Researcher: The target is a flavin-nucleotide-binding protein from Micrococcaceae, with the sequence MNTSGPGPEITELTVRECWRHLRSASVGRLAVISHAAPEIFPVNYLPDEGTIIFRTGPGTKLDAVLAGEPVVLEADGLNVYGTIAWSVVVKGVAEAVQPGEDAPDETPSPWQEGAKDVLVRITPSELTGRRFVIGPPTKWWPPLEPITPGKKE

The starting minibinder is STWEEETGAGVPEEDLVIEDMKVAVEDYAIAVKLATEPFQKLIDLISEEADKEKAVKNLEKLFNAYKKQMKKHGKLFEKEMKDLIAKLKKALQ

The predicted pose of the binder on its target:
């Protein structure tokens, strides 16, 4: 196993830990391929039965999401102390959830309000995560005066 | 383990809450450890400081910041743990 050195500063997350982190956050960055180039935009997401759901309005962004190419969702965060960061990357295929199908009991709020939203489901095919133990944040400490070495004239 | 167990689907809510409790304790322990590290570094550097009044002043500033940060960590942990205990009570009903 190749984690960052002793006192793990960077470690790989298990699949279970990735899903735990995904449940703890609500905003991700969705990357799609559109005309052979990447596009990225924010989504409010919700984990649902091993998939990820979000809402977005009709338009060219949604068309790219549903074009059948794999999409990637990234989410990240900090713990309450600001001492541990995490990042989870989910790769999968997105499909629209049709009215009257097996819609989830709860749905996320739309990131952008406006037109009638479409519910989208990402079925993951790959999942990776990283955990970072962050050194003491500089904002915990006041500025200190630098060392004056014990030199004489 | 099954896909459902790995995603958390089909896992009893109390078990998910217990996992969150374990992480909350581990995260608190790390926060406490990180709060003490600048102390050790400053103490190690005191012997190099020629101006002893400056050394004491820096130590006092760091200690006051440490006390403030440890109070904040304690309040955050207390709040997080109270919330998790309430969730566990609800899940066990």
């Amino acid at each position: 196993m190749n984690t960052s050195g002793p006192g793990p500063e960077i470690t790989e997350l298990t699949v279970r830990e990735c899903w735990r982190h995904l449940r703890s956050a609500s905003v991700g960055r969705l990357a799609v391929i559109s005309h052979a180039a990447p596009e990225i935009f924010p989504v409010n997401y919700l984990p649902d039965e091993g998939t990820i759901i979000f809402r977005t309005g009709p338009g060219t962004k949604l068309d790219a999401v549903l074009a059948g190419e794999p999409v990637v969702l990234e989410a990240d965060g900090l713990n309450v102390y600001g001492t541990i960061a995490w990042s989870v990357v989910v790769k999968g295929v997105a499909e629209a959830v049709q009215p009257g199908e097996d819609a989830p009991d709860e749905t996320p709020s739309p990131w952008q309000e406006g037109a009638k939203d479409v519910l989208v489901r990402i079925t993951p095919s790959e999942l990776t995560g990283r955990r970072f133990v962050i050194g003491p944040p500089t904002k915990w400490w006041p500025p200190l005066e630098p060392i004056t070495p014990g030199k004489k004239e | 383990s099954t896909w459902e167990e790995e995603t958390g689907a089909g896992v009893p809510e109390e078990d998910l809450v217990i996992e969150d409790m374990k992480v909350a304790v581990e995260d608190y322990a790390i926060a406490v450890k990180l709060a003490t590290e600048p102390f050790q570094k400053l103490i190690d550097l005191i012997s190099e400081e020629a101006d002893k009044e400056k050394a004491v002043k820096n130590l006092e500033k760091l200690f006051n910041a440490y006390k403030k940060q440890m109070k904040k960590h304690g309040k955050l942990f207390e709040k997080e743990m109270k919330d998790l205990i309430a969730k566990l009570k609800k899940a066990l009903q």

Modeller: All structures and binding changes here are computed predictions, with none measured in the lab.

Researcher: Is the V11A mutant predicted to bind less well than the starting design?

Modeller: No, just as well. Binder V11 sits in a loop and only grazes target R16, as does the smaller alanine, so the extra methyl groups seem dispensable. The starting design remains the incumbent.

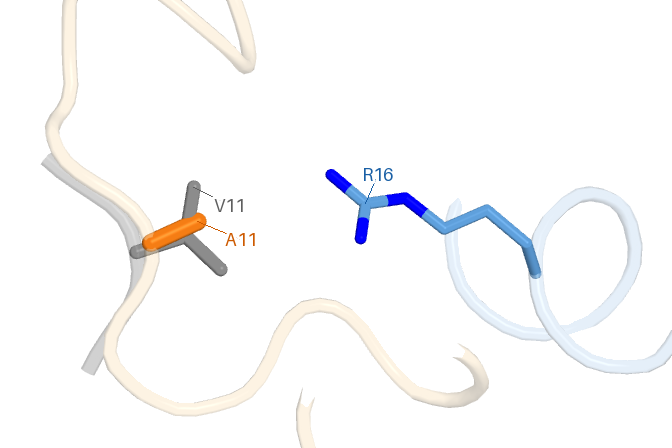
V11A beside target R16, with the old side chain gray, the new one orange and target residues blue. Dashes in these pictures mark polar contacts in a single prediction; the description keeps to bonds found in a majority of the models.

Researcher: How does E37Q alter recognition of the target?

Modeller: Predicted recognition is unchanged. The glutamate in the binder's second helix has no lasting partner, and the neutral glutamine merely brushes target P136. The incumbent stays.

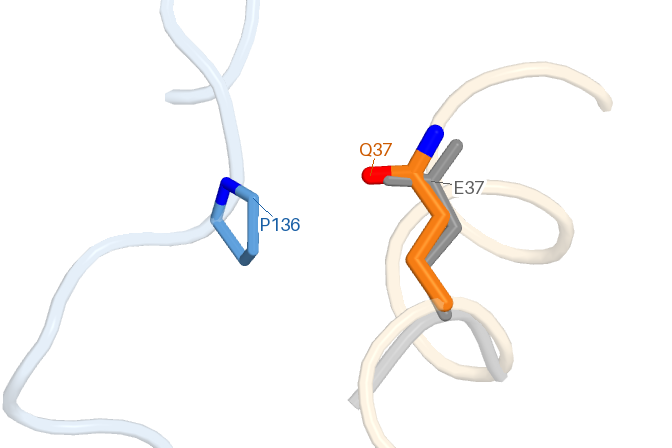
E37Q with target P136.

Researcher: Does K61Y+Q69K leave binding unchanged?

Modeller: Yes, in the model, so neither is kept. Both lie in the binder's third helix. K61 rests against target L144, whereas tyrosine meets P142 in the same loop. Lysine at 69 lies against target W140, as glutamine does. A few contacts elsewhere drop out without evident cost.

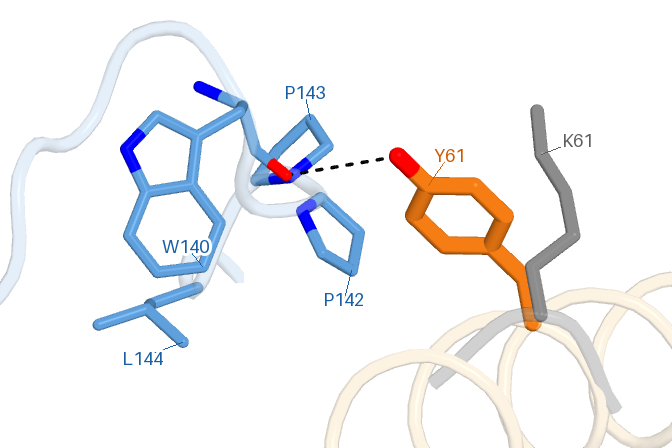
K61Y with target W140, P142, P143 and L144.

Researcher: Would Y28M+A31F disrupt binding?

Modeller: Yes, predicted binding is weaker, and the incumbent stands. Both second-helix positions still touch target Y81, and F31 also reaches target W140. However, binder A50 loses its backbone hydrogen bond to target T148, and binder L76 leaves target V80. The bulky phenylalanine may shift the binder, or the tyrosine ring may be missed, but this mutant cannot separate the two.

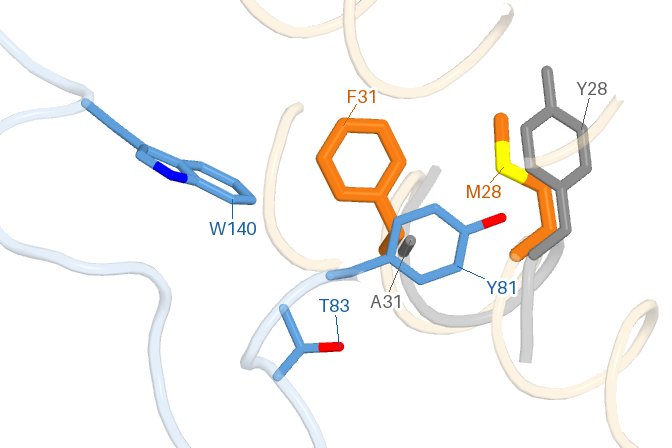
Y28M+A31F with target Y81, T83 and W140.

Researcher: How would you characterise the impact of Q69E on the bound state?

Modeller: The modelled bound state is about as stable as before. Glutamate lies against target W140 just as glutamine and lysine do, suggesting that charge matters little to this contact. It is not carried forward.

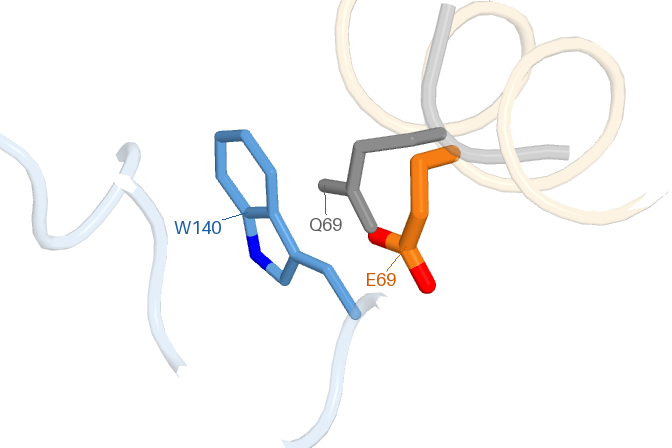
Q69E with target W140.

Researcher: Is P38M expected to bind less well than the incumbent?

Modeller: No, it is predicted to bind better, and becomes the incumbent. Proline in the binder's second helix touches target W141, while methionine spans both W141 and P136. Nearby, binder A35, L42 and I46 gain contacts with target W140, W141 and L144 respectively, although binder D27 loses its hydrogen bond to target N79. A longer nonpolar side chain probably suits this hydrophobic patch. Replacing proline also restores a backbone NH, which may let the helix settle against the target.

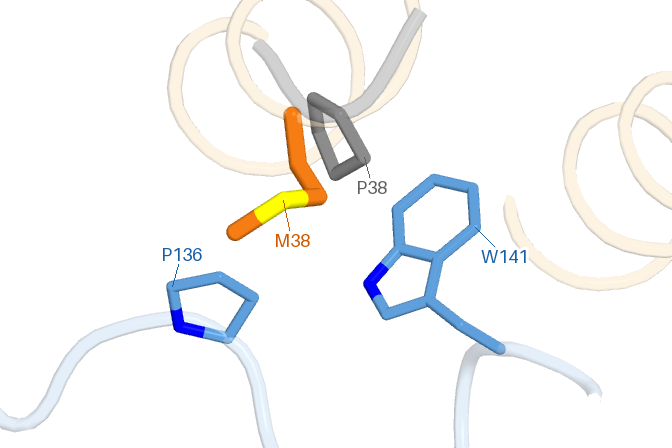
P38M with target P136 and W141.

Researcher: What does D27E do to recognition?

Modeller: It makes no difference to predicted recognition. In the second helix, aspartate touches target Y81. The longer glutamate gives that up to hydrogen-bond with target N79 and touch I84. The exchange appears even, so the incumbent keeps D27.

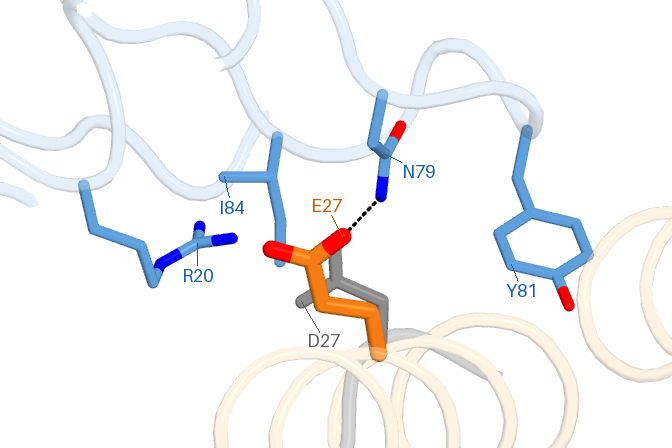
D27E with target R20, N79, Y81 and I84.

Researcher: Does binding stay the same with E5D+E37L?

Modeller: Yes, computed binding holds steady, and neither is retained. Position 5, in the binder's first helix, hydrogen-bonds to target R16 through the backbone, which may explain why a shorter side chain serves equally well. Leucine gives the previously unengaged position 37 a contact with target P6, without apparent benefit.

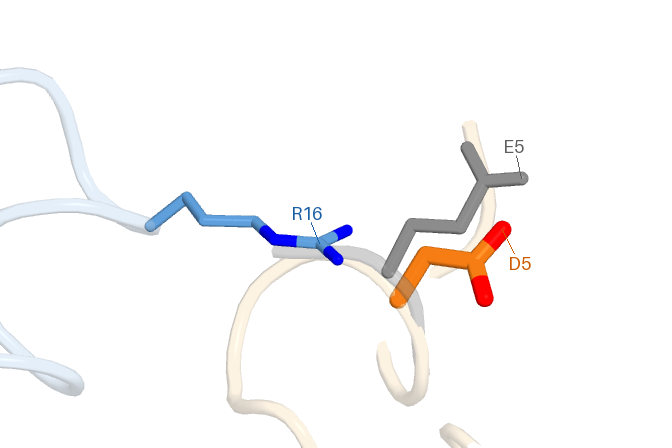
E5D with target R16.

Researcher: Would E19D+E48K disturb binding?

Modeller: No, predicted binding looks undisturbed. At one end of the second helix, D19 preserves the salt bridge to target R16, though with less packing than glutamate. At the other, binder E48 has a backbone hydrogen bond to target G150, whereas lysine only skims target I147 through G150. Binder E5 also loses its bond to R16. These losses seem tolerable, but the incumbent stays.

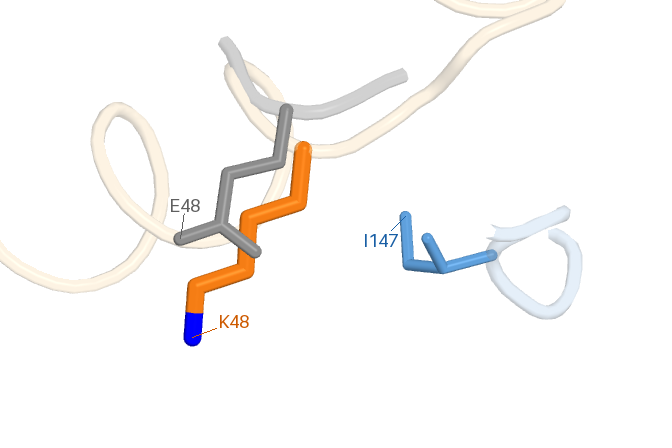
E48K with target I147.

Researcher: What is the impact of Q69L on the bound state?

Modeller: Its predicted stability is unaltered. Leucine keeps the contact with target W140 and adds W141. A nonpolar side chain is a natural partner for tryptophans, yet position 69 seems indifferent among the residues tried, and glutamine remains.

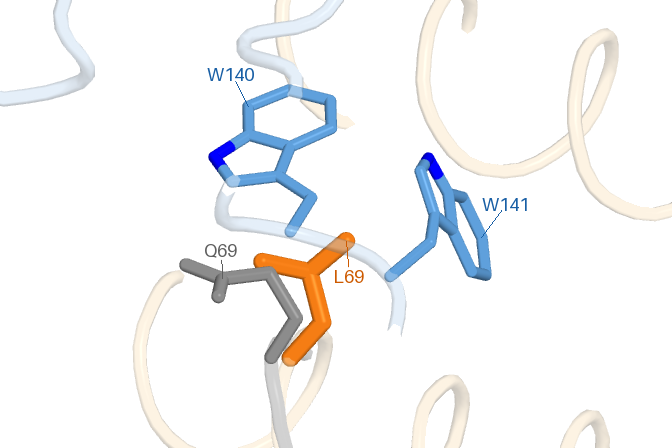
Q69L with target W140 and W141.

Researcher: Does the model have A31M binding less well than the incumbent?

Modeller: No, predicted binding is just as good. Alanine touches target Y81, and methionine extends to T83 and W140 too, while binder D27 loses contact with Y81. There is evidently room for a larger, flexible side chain, so size alone probably does not explain Y28M+A31F. The incumbent keeps alanine.

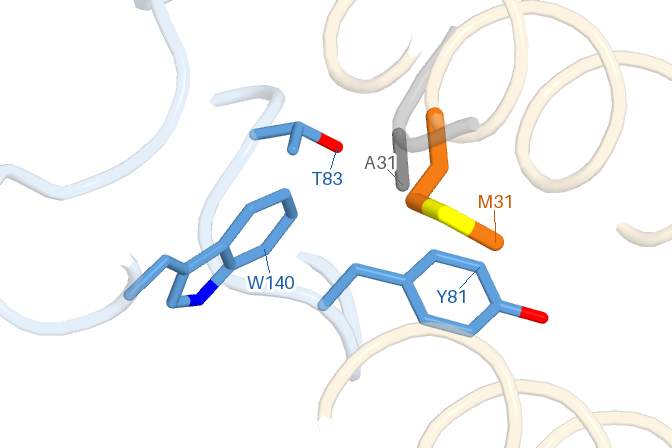
A31M with target Y81, T83 and W140.

Researcher: How does G8E+A35M affect recognition?

Modeller: Modelled recognition is much the same, so neither is adopted. Glycine in the binder's loop hardly reaches target R23, while glutamate forms a salt bridge with it and leans on target W19. Methionine at 35, in the second helix, adds target W141 to alanine's contact with W140. Binder E5 and T7 lose their backbone hydrogen bonds to target R16 and R23, perhaps offsetting the additions.

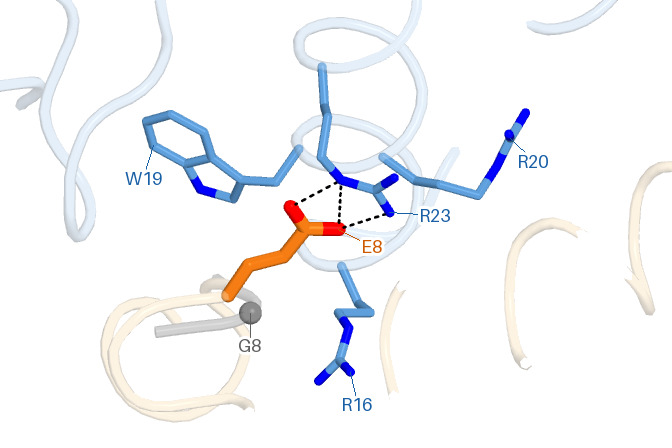
G8E with target R16, W19, R20 and R23.

Researcher: Does L76K leave binding as it is?

Modeller: Yes, according to the prediction. Leucine in the third helix rests on the target's loop residues V80 and Y81. Lysine's hydrocarbon stem can do likewise, and it adds a hydrogen bond to the V80 backbone. Such a bond competes with water and may be worth little. L76 stays.

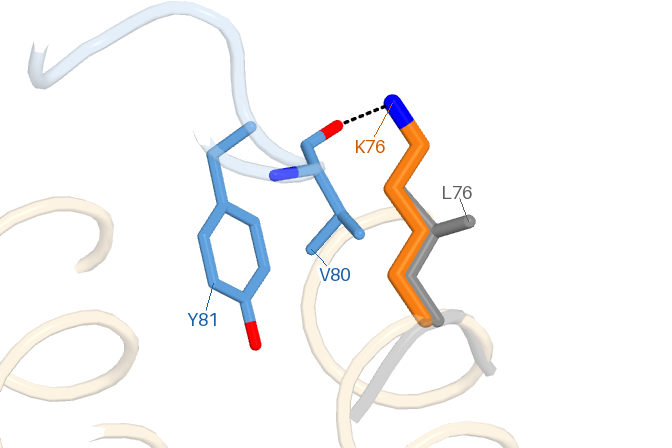
L76K with target V80 and Y81.

Researcher: Would M38F disrupt binding?

Modeller: No, computed binding is about the same. Phenylalanine covers target P136 and W141 as methionine does, and binder D27 regains its hydrogen bond to target N79. This fits the idea that a sizeable nonpolar residue in place of proline is what counts. The incumbent keeps methionine.

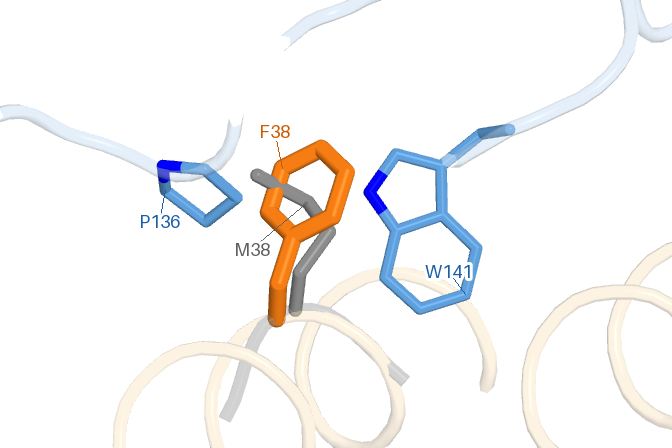
M38F with target P136 and W141.

Researcher: How would you describe the effect of F63E+H73N on the bound state?

Modeller: The bound state is predicted to be stabilised, and this mutant becomes the incumbent. Both substitutions are in the third helix. Neither residue at 63 engages the target consistently, and N73 touches target Y81 and W140 just as histidine does. Elsewhere, binder D27 hydrogen-bonds to target N79, binder M38 reaches target W140 and binder L42 meets target P142, while binder L62 and Y66 leave target W141. The helices may seat differently, but the contacts offer no clear explanation, and neither substitution can be credited alone.

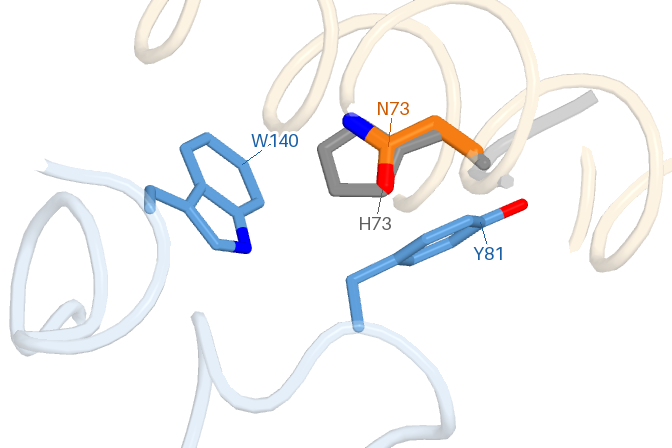
H73N with target Y81 and W140.

Researcher: Which design is best overall, and what does this target want from a binder?

Modeller: The best carries P38M+F63E+H73N. It is predicted to bind better than the starting design, with a confidently modelled interface. Its sequence is STWEEETGAGVPEEDLVIEDMKVAVEDYAIAVKLATEMFQKLIDLISEEADKEKAVKNLEKLENAYKKQMKKNGKLFEKEMKDLIAKLKKALQ

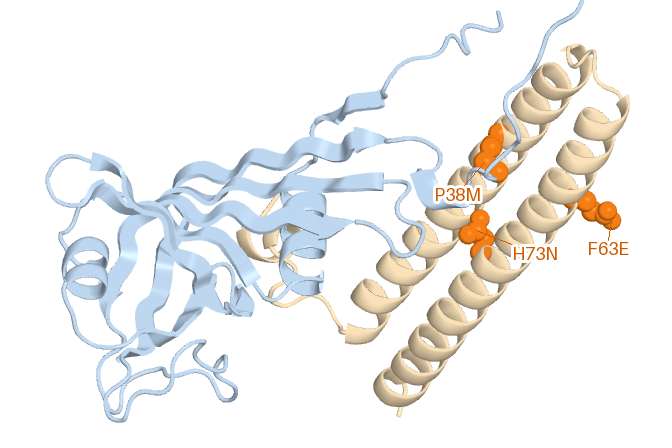
The final complex, with the target pale blue, the binder pale orange and side chains that differ from the start as orange spheres.

The predictions favor nonpolar coverage of target P136, W140, W141 and L144. Binder position 38 does well with methionine or phenylalanine, flanked by L34, A35, L42 and I46. Target Y81 is surrounded by binder D27, Y28, A31, N73 and L76, where keeping the tyrosine and a small or flexible residue at 31 is the safer choice. E63 and N73 are supported only as a pair.

Polar contacts hold either side. Acidic binder residues at 19 and 20 pair with target R16 and R20, while binder E49, A50, K54, N58 and K61 hydrogen-bond along the target loop from P143 to T148. Most of these are never varied, so their importance is inferred from the structure.

Binder positions 11, 37 and 69 tolerate the substitutions tried, and extra contacts alone often bring no predicted gain. The predictions argue against proline at 38 and against combining M28 with F31.